The target is a nuclear transport factor 2 family protein from Paenibacillus.

Target sequence: MVDVQLFLRRYNEVWNEPDAERRRRRIAELWTEEGAHYMETNAFVGHVAIEDRIRSTYERYVGTGEYIFEIDSSFNYHHDAVRLRWFMVPQSGGNVVAAGTVFILLDQYGRIQTDYQFSDAI

Starting antibody Fv, numbered sequentially along its heavy (H:) and light (L:) chains: VH: EVQLVESGGGLVQPGGSLRLSCATSGFTFSKSWMSWVRQAPGKGLVWIGEVKPDGGKTNYTPSLKDQFTISRDNAKNTLYLQMNSLRAEDTAVYYCTRNDIGNRKPGGNLFDYWGQGTLVTVSS VL: DIQMTQSPSSLSASVGDRVTITCRASQDIFKALNWYQQKPGKAPKLLIYYASSLESGVPSRFSGSGSGTDFTFTISSLQPEDIATYYCQQGLSRNTTFGQGTKLEIK

Backbone model:
Amino acid sequence: MVDVQLFLRRYNEVWNEPDAERRRRRIAELWTEEGAHYMETNAFVGHVAIEDRIRSTYERYVGTGEYIFEIDSSFNYHHDAVRLRWFMVPQSGGNVVAAGTVFILLDQYGRIQTDYQFSDAI
Amino acid sequence: EVQLVESGGGLVQPGGSLRLSCATSGFTFSKSWMSWVRQAPGKGLVWIGEVKPDGGKTNYTPSLKDQFTISRDNAKNTLYLQMNSLRAEDTAVYYCTRNDIGNRKPGGNLFDYWGQGTLVTVSS
Amino acid sequence: DIQMTQSPSSLSASVGDRVTITCRASQDIFKALNWYQQKPGKAPKLLIYYASSLESGVPSRFSGSGSGTDFTFTISSLQPEDIATYYCQQGLSRNTTFGQGTKLEIK
Repeated sequence: MVDVQLFLRRYNEVWNEPDAERRRRRIAELWTEEGAHYMETNAFVGHVAIEDRIRSTYERYVGTGEYIFEIDSSFNYHHDAVRLRWFMVPQSGGNVVAAGTVFILLDQYGRIQTDYQFSDAI
Repeated sequence: EVQLVESGGGLVQPGGSLRLSCATSGFTFSKSWMSWVRQAPGKGLVWIGEVKPDGGKTNYTPSLKDQFTISRDNAKNTLYLQMNSLRAEDTAVYYCTRNDIGNRKPGGNLFDYWGQGTLVTVSS
Repeated sequence: DIQMTQSPSSLSASVGDRVTITCRASQDIFKALNWYQQKPGKAPKLLIYYASSLESGVPSRFSGSGSGTDFTFTISSLQPEDIATYYCQQGLSRNTTFGQGTKLEIK
């Protein structure tokens, strides 16, 4: 059985990881080799593309010291699918600046086959 | 009921200084981010800056940061704006504003309550 | 800084008309876009936050949409009391910025 809470913690951590080598290693642990990360307007397939996507997002929002990504403590999980809410939060405090949903399809080993990121709060 | 009441506006000569106050009530002031926003006659809204709930950090519009200082007194539930080296272009209505402290309402830096404003006129 | 550009700068419409105002951000702001109404001689009032969420007590004829860089504010059926200047504002950065405003008049 997949430890979904541990999975979600690791998923959240990768978006906030400052070290490039550790980030790359965590992505390889989280996504299958042919894993796909979908945004509303873009698709990122395979570890290299996913690394580039996560790195650029980190550099733009987290590495500046301005924001951090958080996930909601509540989530839904059944049939190897996870639905969670994410927040982009100012590191200095205050209201969340962005929120949305991620829908994740896991393989039999608990790795991401596909995840779909949506920008809207649900 | 949330209330924000600005005071301290008036006529001041160029190069002068003025300190505005904003008295607040009806919410937990010490847990709210507070901002100042100004509006020159016939012009749009310009954010001046903000102060963190505990008073430990302020942020300003870059062009204004050497001229204006925002502070707060949580014991008195009062927000302040110190304005120095005033010029004619600083003539405006100055608004005290609150950023929402509720259930992490998305929208980031937003202003859910506004005072009535206080007019500052910089004229020789 | 994130620049916010409103269009049009002013407009006139008749009671009952559908009114549309647009706001464009100079970079992706997700949905961190808020709309304010300022009636003549009054302080601004928050109408819409996070692009499309209505603030409590705001009439349902007001709506907002958009994400990323392009946002729309709509009054479905203009009323006489809607005479105001409308402002968009990006809430993404600590250094928040407003659009220049759209003055709405009734014919």

All structures and effects described here are computed, not measured.

The first mutant combines H:W33Q, H:R104N and L:F30W. In the starting design, H:Trp33 rests on the target's Ser92–Gly94 loop, H:Arg104 forms a salt bridge with target Glu70, and L:Phe30 lies against Tyr61, Met88 and Ala98 (unprefixed residues are the target's). The mutant is a poorer predicted binder. It cannot be placed reliably on the target, so lost ring packing or charge pairing is only a possible cause.

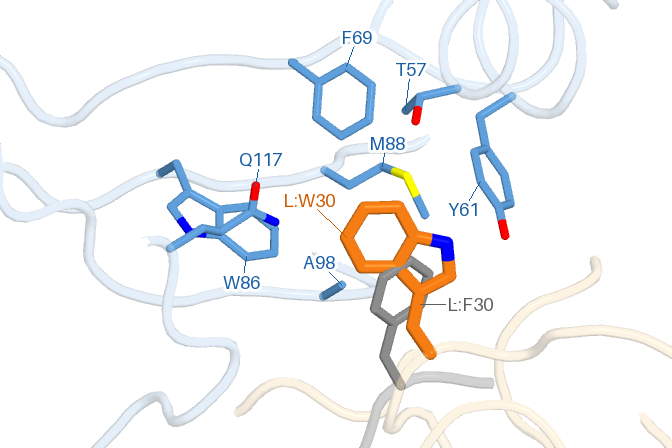
L:F30W near target Tyr61, Trp86, Met88 and Ala98, with the old side chain gray, the new one orange and target residues blue. Here and below, any dashes link polar atoms that lie close in one sampled model; the discussion ignores those that don't recur across predictions.

H:G108R, H:L110I and L:G91R come next. The H:Gly108 backbone hydrogen-bonds to Asn95 and to the main chain of Val96, while H:Leu110 grazes Asn95 and L:Gly91 grazes Val97. This mutant is expected to be a much weaker binder than the incumbent, still the starting design. No dependable complex emerges; either arginine may be too large for a site where glycine allows close approach.

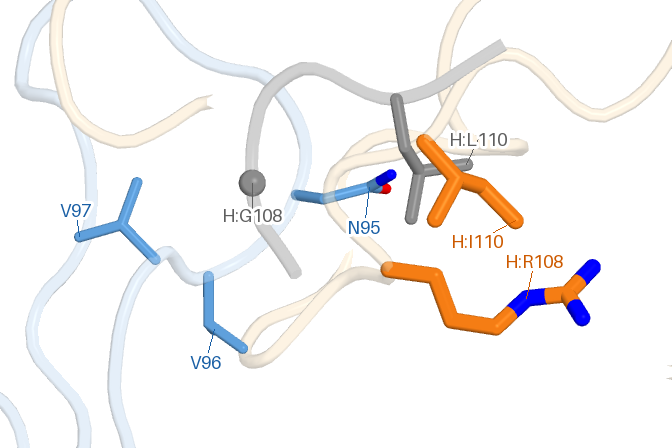
H:G108R and H:L110I, overlaid on the incumbent's pose beside target Asn95, Val96 and Val97.

H:G55K alters a residue without a consistent target contact, and its partner L:A32V enlarges one that lightly touches Val97. The pair yields a poorer predicted binder. Its position on the target is uncertain, and the contacts do not explain the loss.

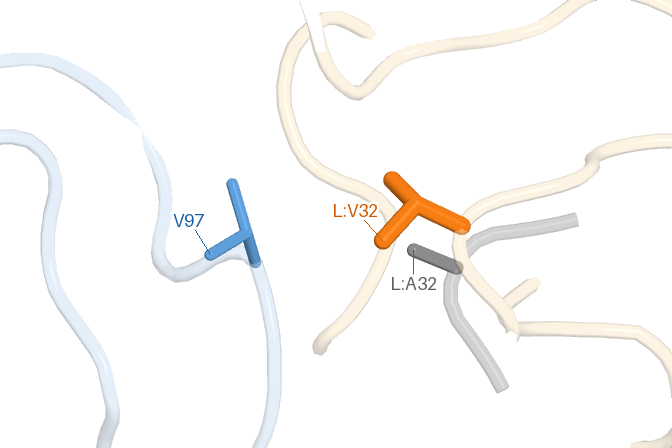
L:A32V beside target Val97.

In the fourth mutant, H:G108D adds a carboxylate where the backbone bonds to Asn95 and Val96, and L:F30Y adds a hydroxyl to the ring against Tyr61, Met88 and Ala98. A much weaker binder is expected. The new contacts are unresolved, but both substitutions plausibly put polar groups where they are difficult to accommodate.

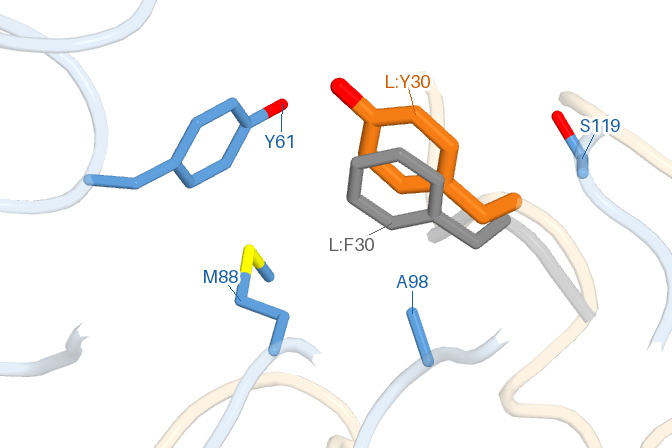
L:F30Y, overlaid on the incumbent's pose near target Tyr61, Met88, Ala98 and Ser119.

H:R104K and H:G108P change the salt-bridge partner of Glu70 and the glycine bonded to Asn95 and Val96. The result is a far poorer predicted binder, with no trustworthy placement. Lysine retains the charge, whereas proline restricts the backbone and lacks an amide hydrogen, making it the likelier cause.

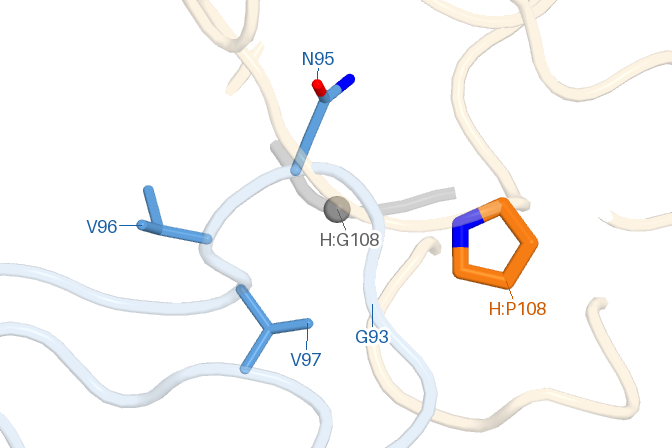
H:G108P, overlaid on the incumbent's pose near target Gly93 and Asn95–Val97.

The sixth mutant pairs H:K105P with L:S53G. H:Lys105 only brushes Asn95 and Val96, and L:Ser53 has no persistent contact. This is a better predicted binder and becomes the incumbent, carrying both substitutions forward. H:Pro105 and L:Tyr50 now pack against Ile122, L:Gly53 skims it, and H:Pro106 gains contact with Ala98 and Ala99. Proline may shape CDR-H3 to this nonpolar surface, or glycine may make room for Ile122; the mutant does not separate these effects.

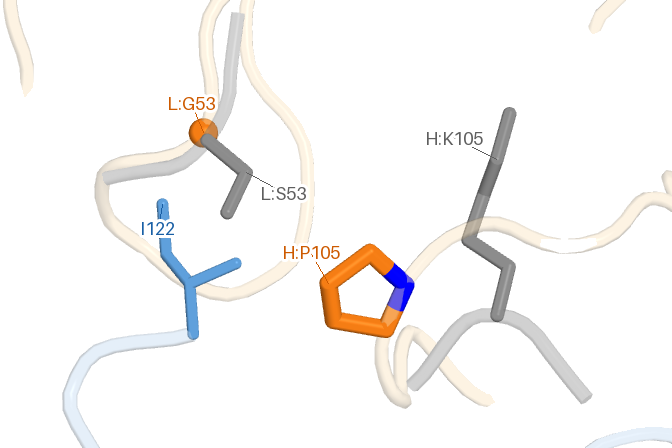
H:K105P and L:S53G beside target Ile122.

Next, H:P105K restores lysine in place of the proline on Ile122, H:G107S changes a residue whose backbone pairs with that of Val96, and L:K31M replaces a lysine lying against Asp120 and Ala121. The mutant is expected to be a stronger binder, and all three substitutions join L:S53G in the new incumbent. H:Ser107 keeps the backbone pairing and adds a hydrogen bond to Asn95, a plausible source of the gain. L:Met31 retains contact with Ala121, framework residue L:Tyr49 reaches Ile122, and H:Lys105 merely grazes Val96. Proline at H:105 thus appears dispensable in this setting.

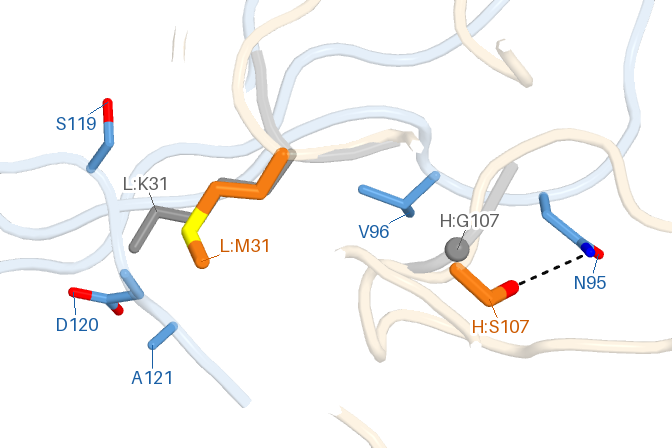
L:K31M and H:G107S with target Asn95, Val96, Asp120 and Ala121.

H:P106F replaces the proline that covers Val96, Ala98 and Ala99, while H:G108L replaces the glycine bonded to Asn95 and Val96. Together they give a far poorer predicted binder. No reliable arrangement is found, and the added bulk may keep CDR-H3 from lying closely along the target.

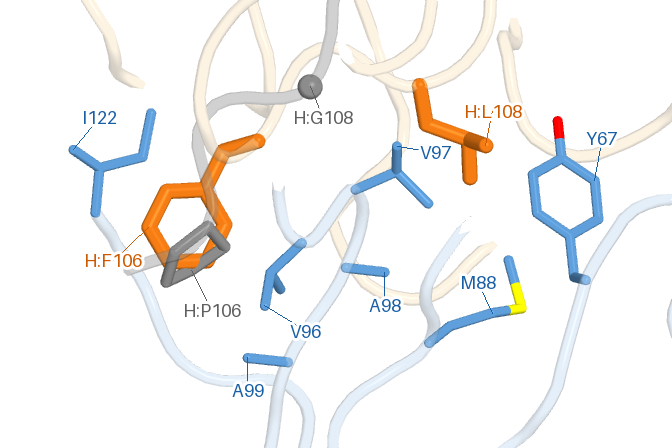
H:P106F and H:G108L near target Met88, Val96–Ala99 and Ile122.

The ninth mutant carries H:G55D, H:G102S and H:N103K. Of the original residues, only H:Gly102 consistently engages the target, through a backbone hydrogen bond to Asn95. The mutant is a comparable predicted binder, so the incumbent stays. None of the new residues holds a contact, and L:Arg94 loses its hydrogen bond to the Gly93 backbone. The lost bonds may contribute little, or their loss may be offset.

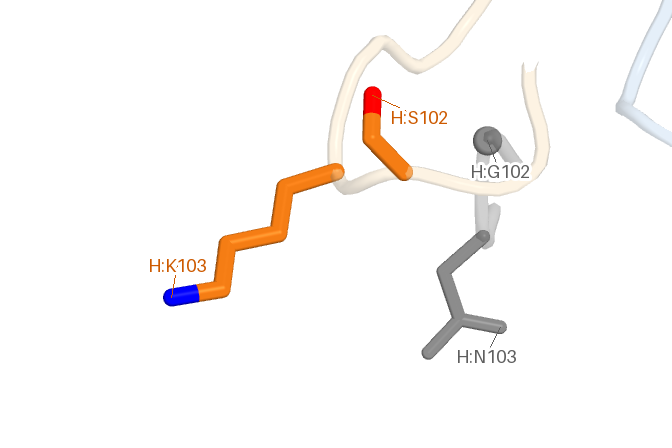
H:G102S and H:N103K, with the earlier binder overlaid on the new pose and no target residue near enough to draw.

H:R104M, H:P106L and L:L92M follow. In the incumbent, H:Arg104 no longer has a stable contact, and H:Pro106 sits on Val96, Ala98 and Ala99. L:Leu92 lies against Met88 and Val97 while its backbone bonds to Tyr67. This mutant is expected to be a much weaker binder. Its binding geometry is unclear, but the proline and leucine replacements are the likelier causes because both alter existing nonpolar contacts.

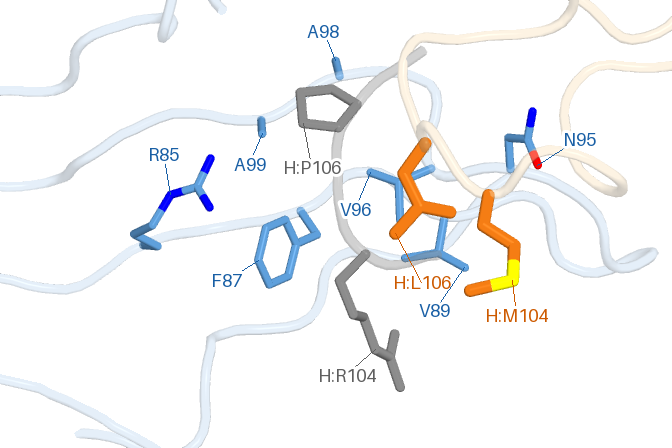
H:P106L and H:R104M, overlaid on the incumbent's pose near target Arg85, Phe87, Val96 and Ala99.

The eleventh mutant combines H:W33R, H:S107R and L:L33V. H:Trp33 covers Gly93 and Gly94, H:Ser107 bonds to Asn95 and Val96, and L:Leu33 makes no regular contact. A far poorer predicted binder results. H:Arg33 trades packing for a hydrogen bond to the Gly93 backbone, and L:Arg94 loses its own bond there. H:Arg107 keeps the Val96 pairing but only leans on Asn95. A flat ring probably suits the glycines, and a small hydroxyl the asparagine, better than long charged side chains do.

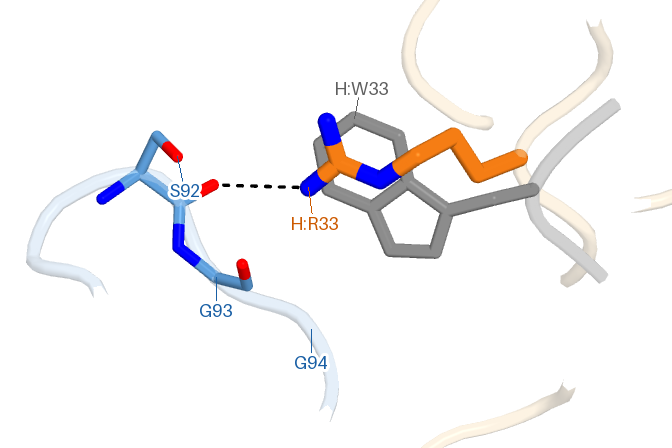
H:W33R beside target Ser92, Gly93 and Gly94.

H:G108I puts a branched side chain on the backbone bonded to Asn95 and Val96. Alongside it, L:F30L removes the ring that now contacts Tyr61, Trp86, Met88 and Ala98. The expectation is a much weaker binder. Without a credible model of the complex, crowding at H:108 and loss of aromatic packing both remain possible.

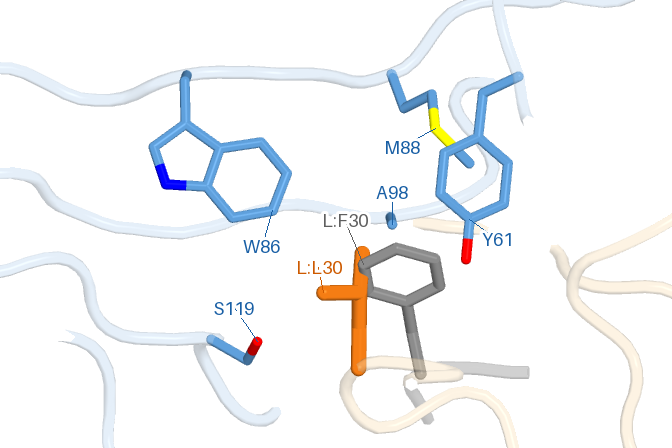
L:F30L among target Tyr61, Trp86, Met88 and Ala98.

H:P106M, L:L92M and L:S93N respectively change the proline on Val96, Ala98 and Ala99, the leucine on Met88 and Val97, and a serine that skims Tyr67. The mutant is a far poorer predicted binder. H:Met106 keeps Val96 and Ala99 but loses Ala98. L:Met92 exchanges Val97 for Tyr61 while retaining Met88 and the backbone bond to Tyr67, and L:Asn93 brushes Glu66 and Tyr67. Elsewhere, H:Trp33 loses its packing on Gly94 and L:Tyr50 on Ala98, suggesting that the longer, flexible methionines disturb the fit beyond their own sites.

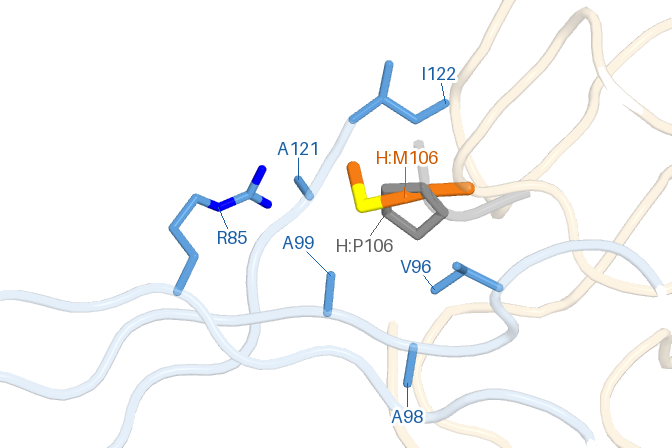
H:P106M near target Arg85, Val96, Ala98, Ala99 and Ile122.

The fourteenth mutant contains H:R104P, H:G108S and L:F30Y. These replace an arginine without a lasting contact, the glycine bonded to Asn95 and Val96, and the phenylalanine against Tyr61, Trp86, Met88 and Ala98. It is expected to be a much weaker binder, and its contacts cannot be assigned. Even serine may be too much at H:108, although the proline or tyrosine could also be responsible.

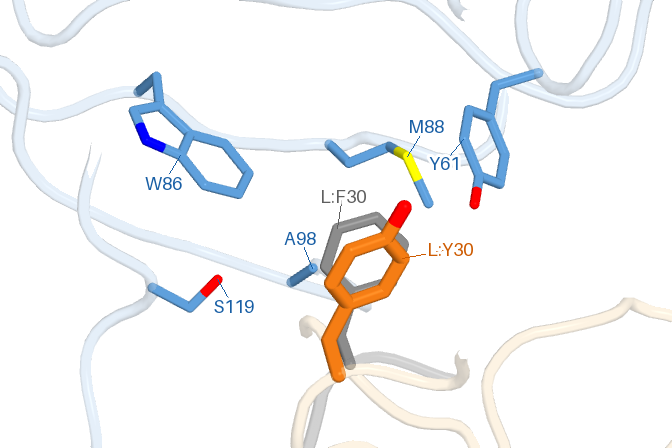
L:F30Y, overlaid on the incumbent's pose among target Tyr61, Trp86, Met88 and Ala98.

H:D100F, H:P106F and L:G53A are then combined. H:Asp100 bonds to Asn95 through its backbone, H:Pro106 rests on Val96, Ala98 and Ala99, and L:Gly53 just reaches Ile122. The combination is a far poorer predicted binder. H:Phe100 and L:Ala53 preserve their predecessors' contacts, while H:Phe106 loses Ala98 but adds Arg85, Phe87 and Ile122. These contacts do not readily explain the decline; proline may matter more for loop shape than for the surface it covers.

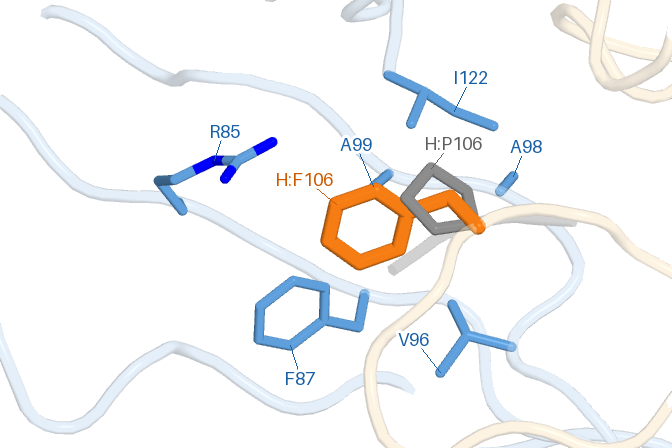
H:P106F with target Arg85, Phe87, Val96, Ala98, Ala99 and Ile122.

H:I101Y and H:K105Y place tyrosines at positions in marginal contact with Asn95 and Val96, respectively. This mutant is expected to be a much weaker binder. It has no well-defined position on the target, perhaps because one or both rings crowd or reshape CDR-H3.

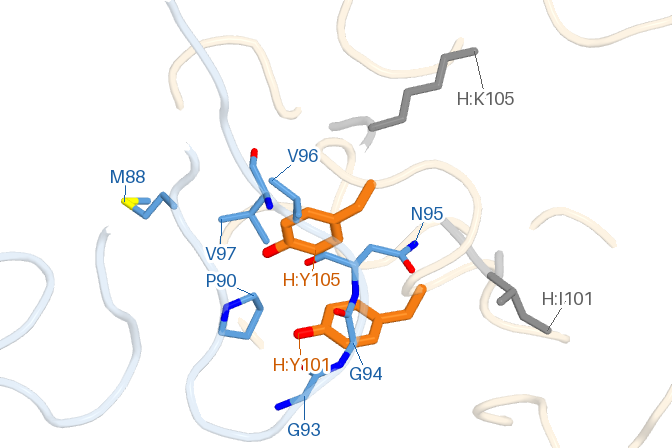
H:K105Y and H:I101Y, overlaid on the incumbent's pose near target Pro90 and Gly93–Val97.

The best design overall is the seventh mutant, which differs from the start by H:G107S, L:K31M and L:S53G. It is a far better predicted binder than the starting design, and its interface is modelled with moderate confidence.

Final sequence: VH: EVQLVESGGGLVQPGGSLRLSCATSGFTFSKSWMSWVRQAPGKGLVWIGEVKPDGGKTNYTPSLKDQFTISRDNAKNTLYLQMNSLRAEDTAVYYCTRNDIGNRKPSGNLFDYWGQGTLVTVSS VL: DIQMTQSPSSLSASVGDRVTITCRASQDIFMALNWYQQKPGKAPKLLIYYASGLESGVPSRFSGSGSGTDFTFTISSLQPEDIATYYCQQGLSRNTTFGQGTKLEIK

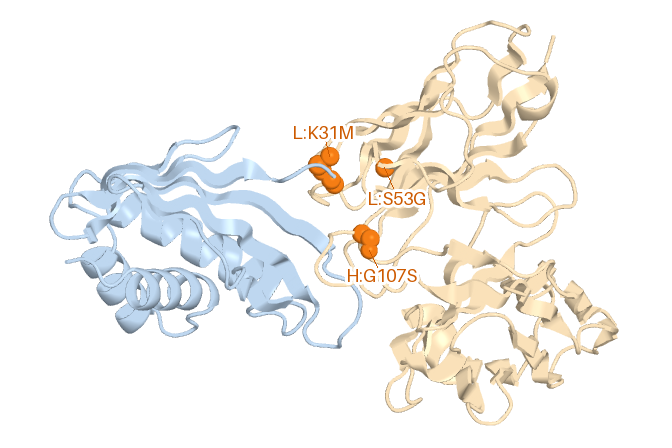
The whole final complex, with the target pale blue, the binder pale orange and side chains that differ from the start as orange spheres.

The predictions favor a CDR-H3 that lies closely along target Asn95–Ala99. That means proline at H:106 against Val96, Ala98 and Ala99, a small hydrogen-bonding residue such as serine at H:107 beside Asn95, and glycine at H:108, where the backbone makes the contacts. Every mutant that replaces H:Pro106 or H:Gly108 is a far poorer predicted binder, although each also carries other substitutions.

Around this loop, the favored design uses mainly aromatic and nonpolar side chains. H:Trp33 covers Gly93 and Gly94, L:Phe30 sits among Tyr61, Trp86, Met88 and Ala98, and L:Leu92 meets Met88 and Val97. L:Tyr50 packs against Ala98 and bonds to the Ala99 backbone, and together with L:Tyr49 and L:Met31 it covers the target's terminal Ala121 and Ile122, with L:Gly53 alongside.

Because no substitution is tested alone, these preferences are inferences. They argue against any side chain at H:108, larger hydrophobic residues at H:106, replacement of L:Phe30 or L:Leu92, and new arginines or bulky rings along the target's Gly93–Val96 loop.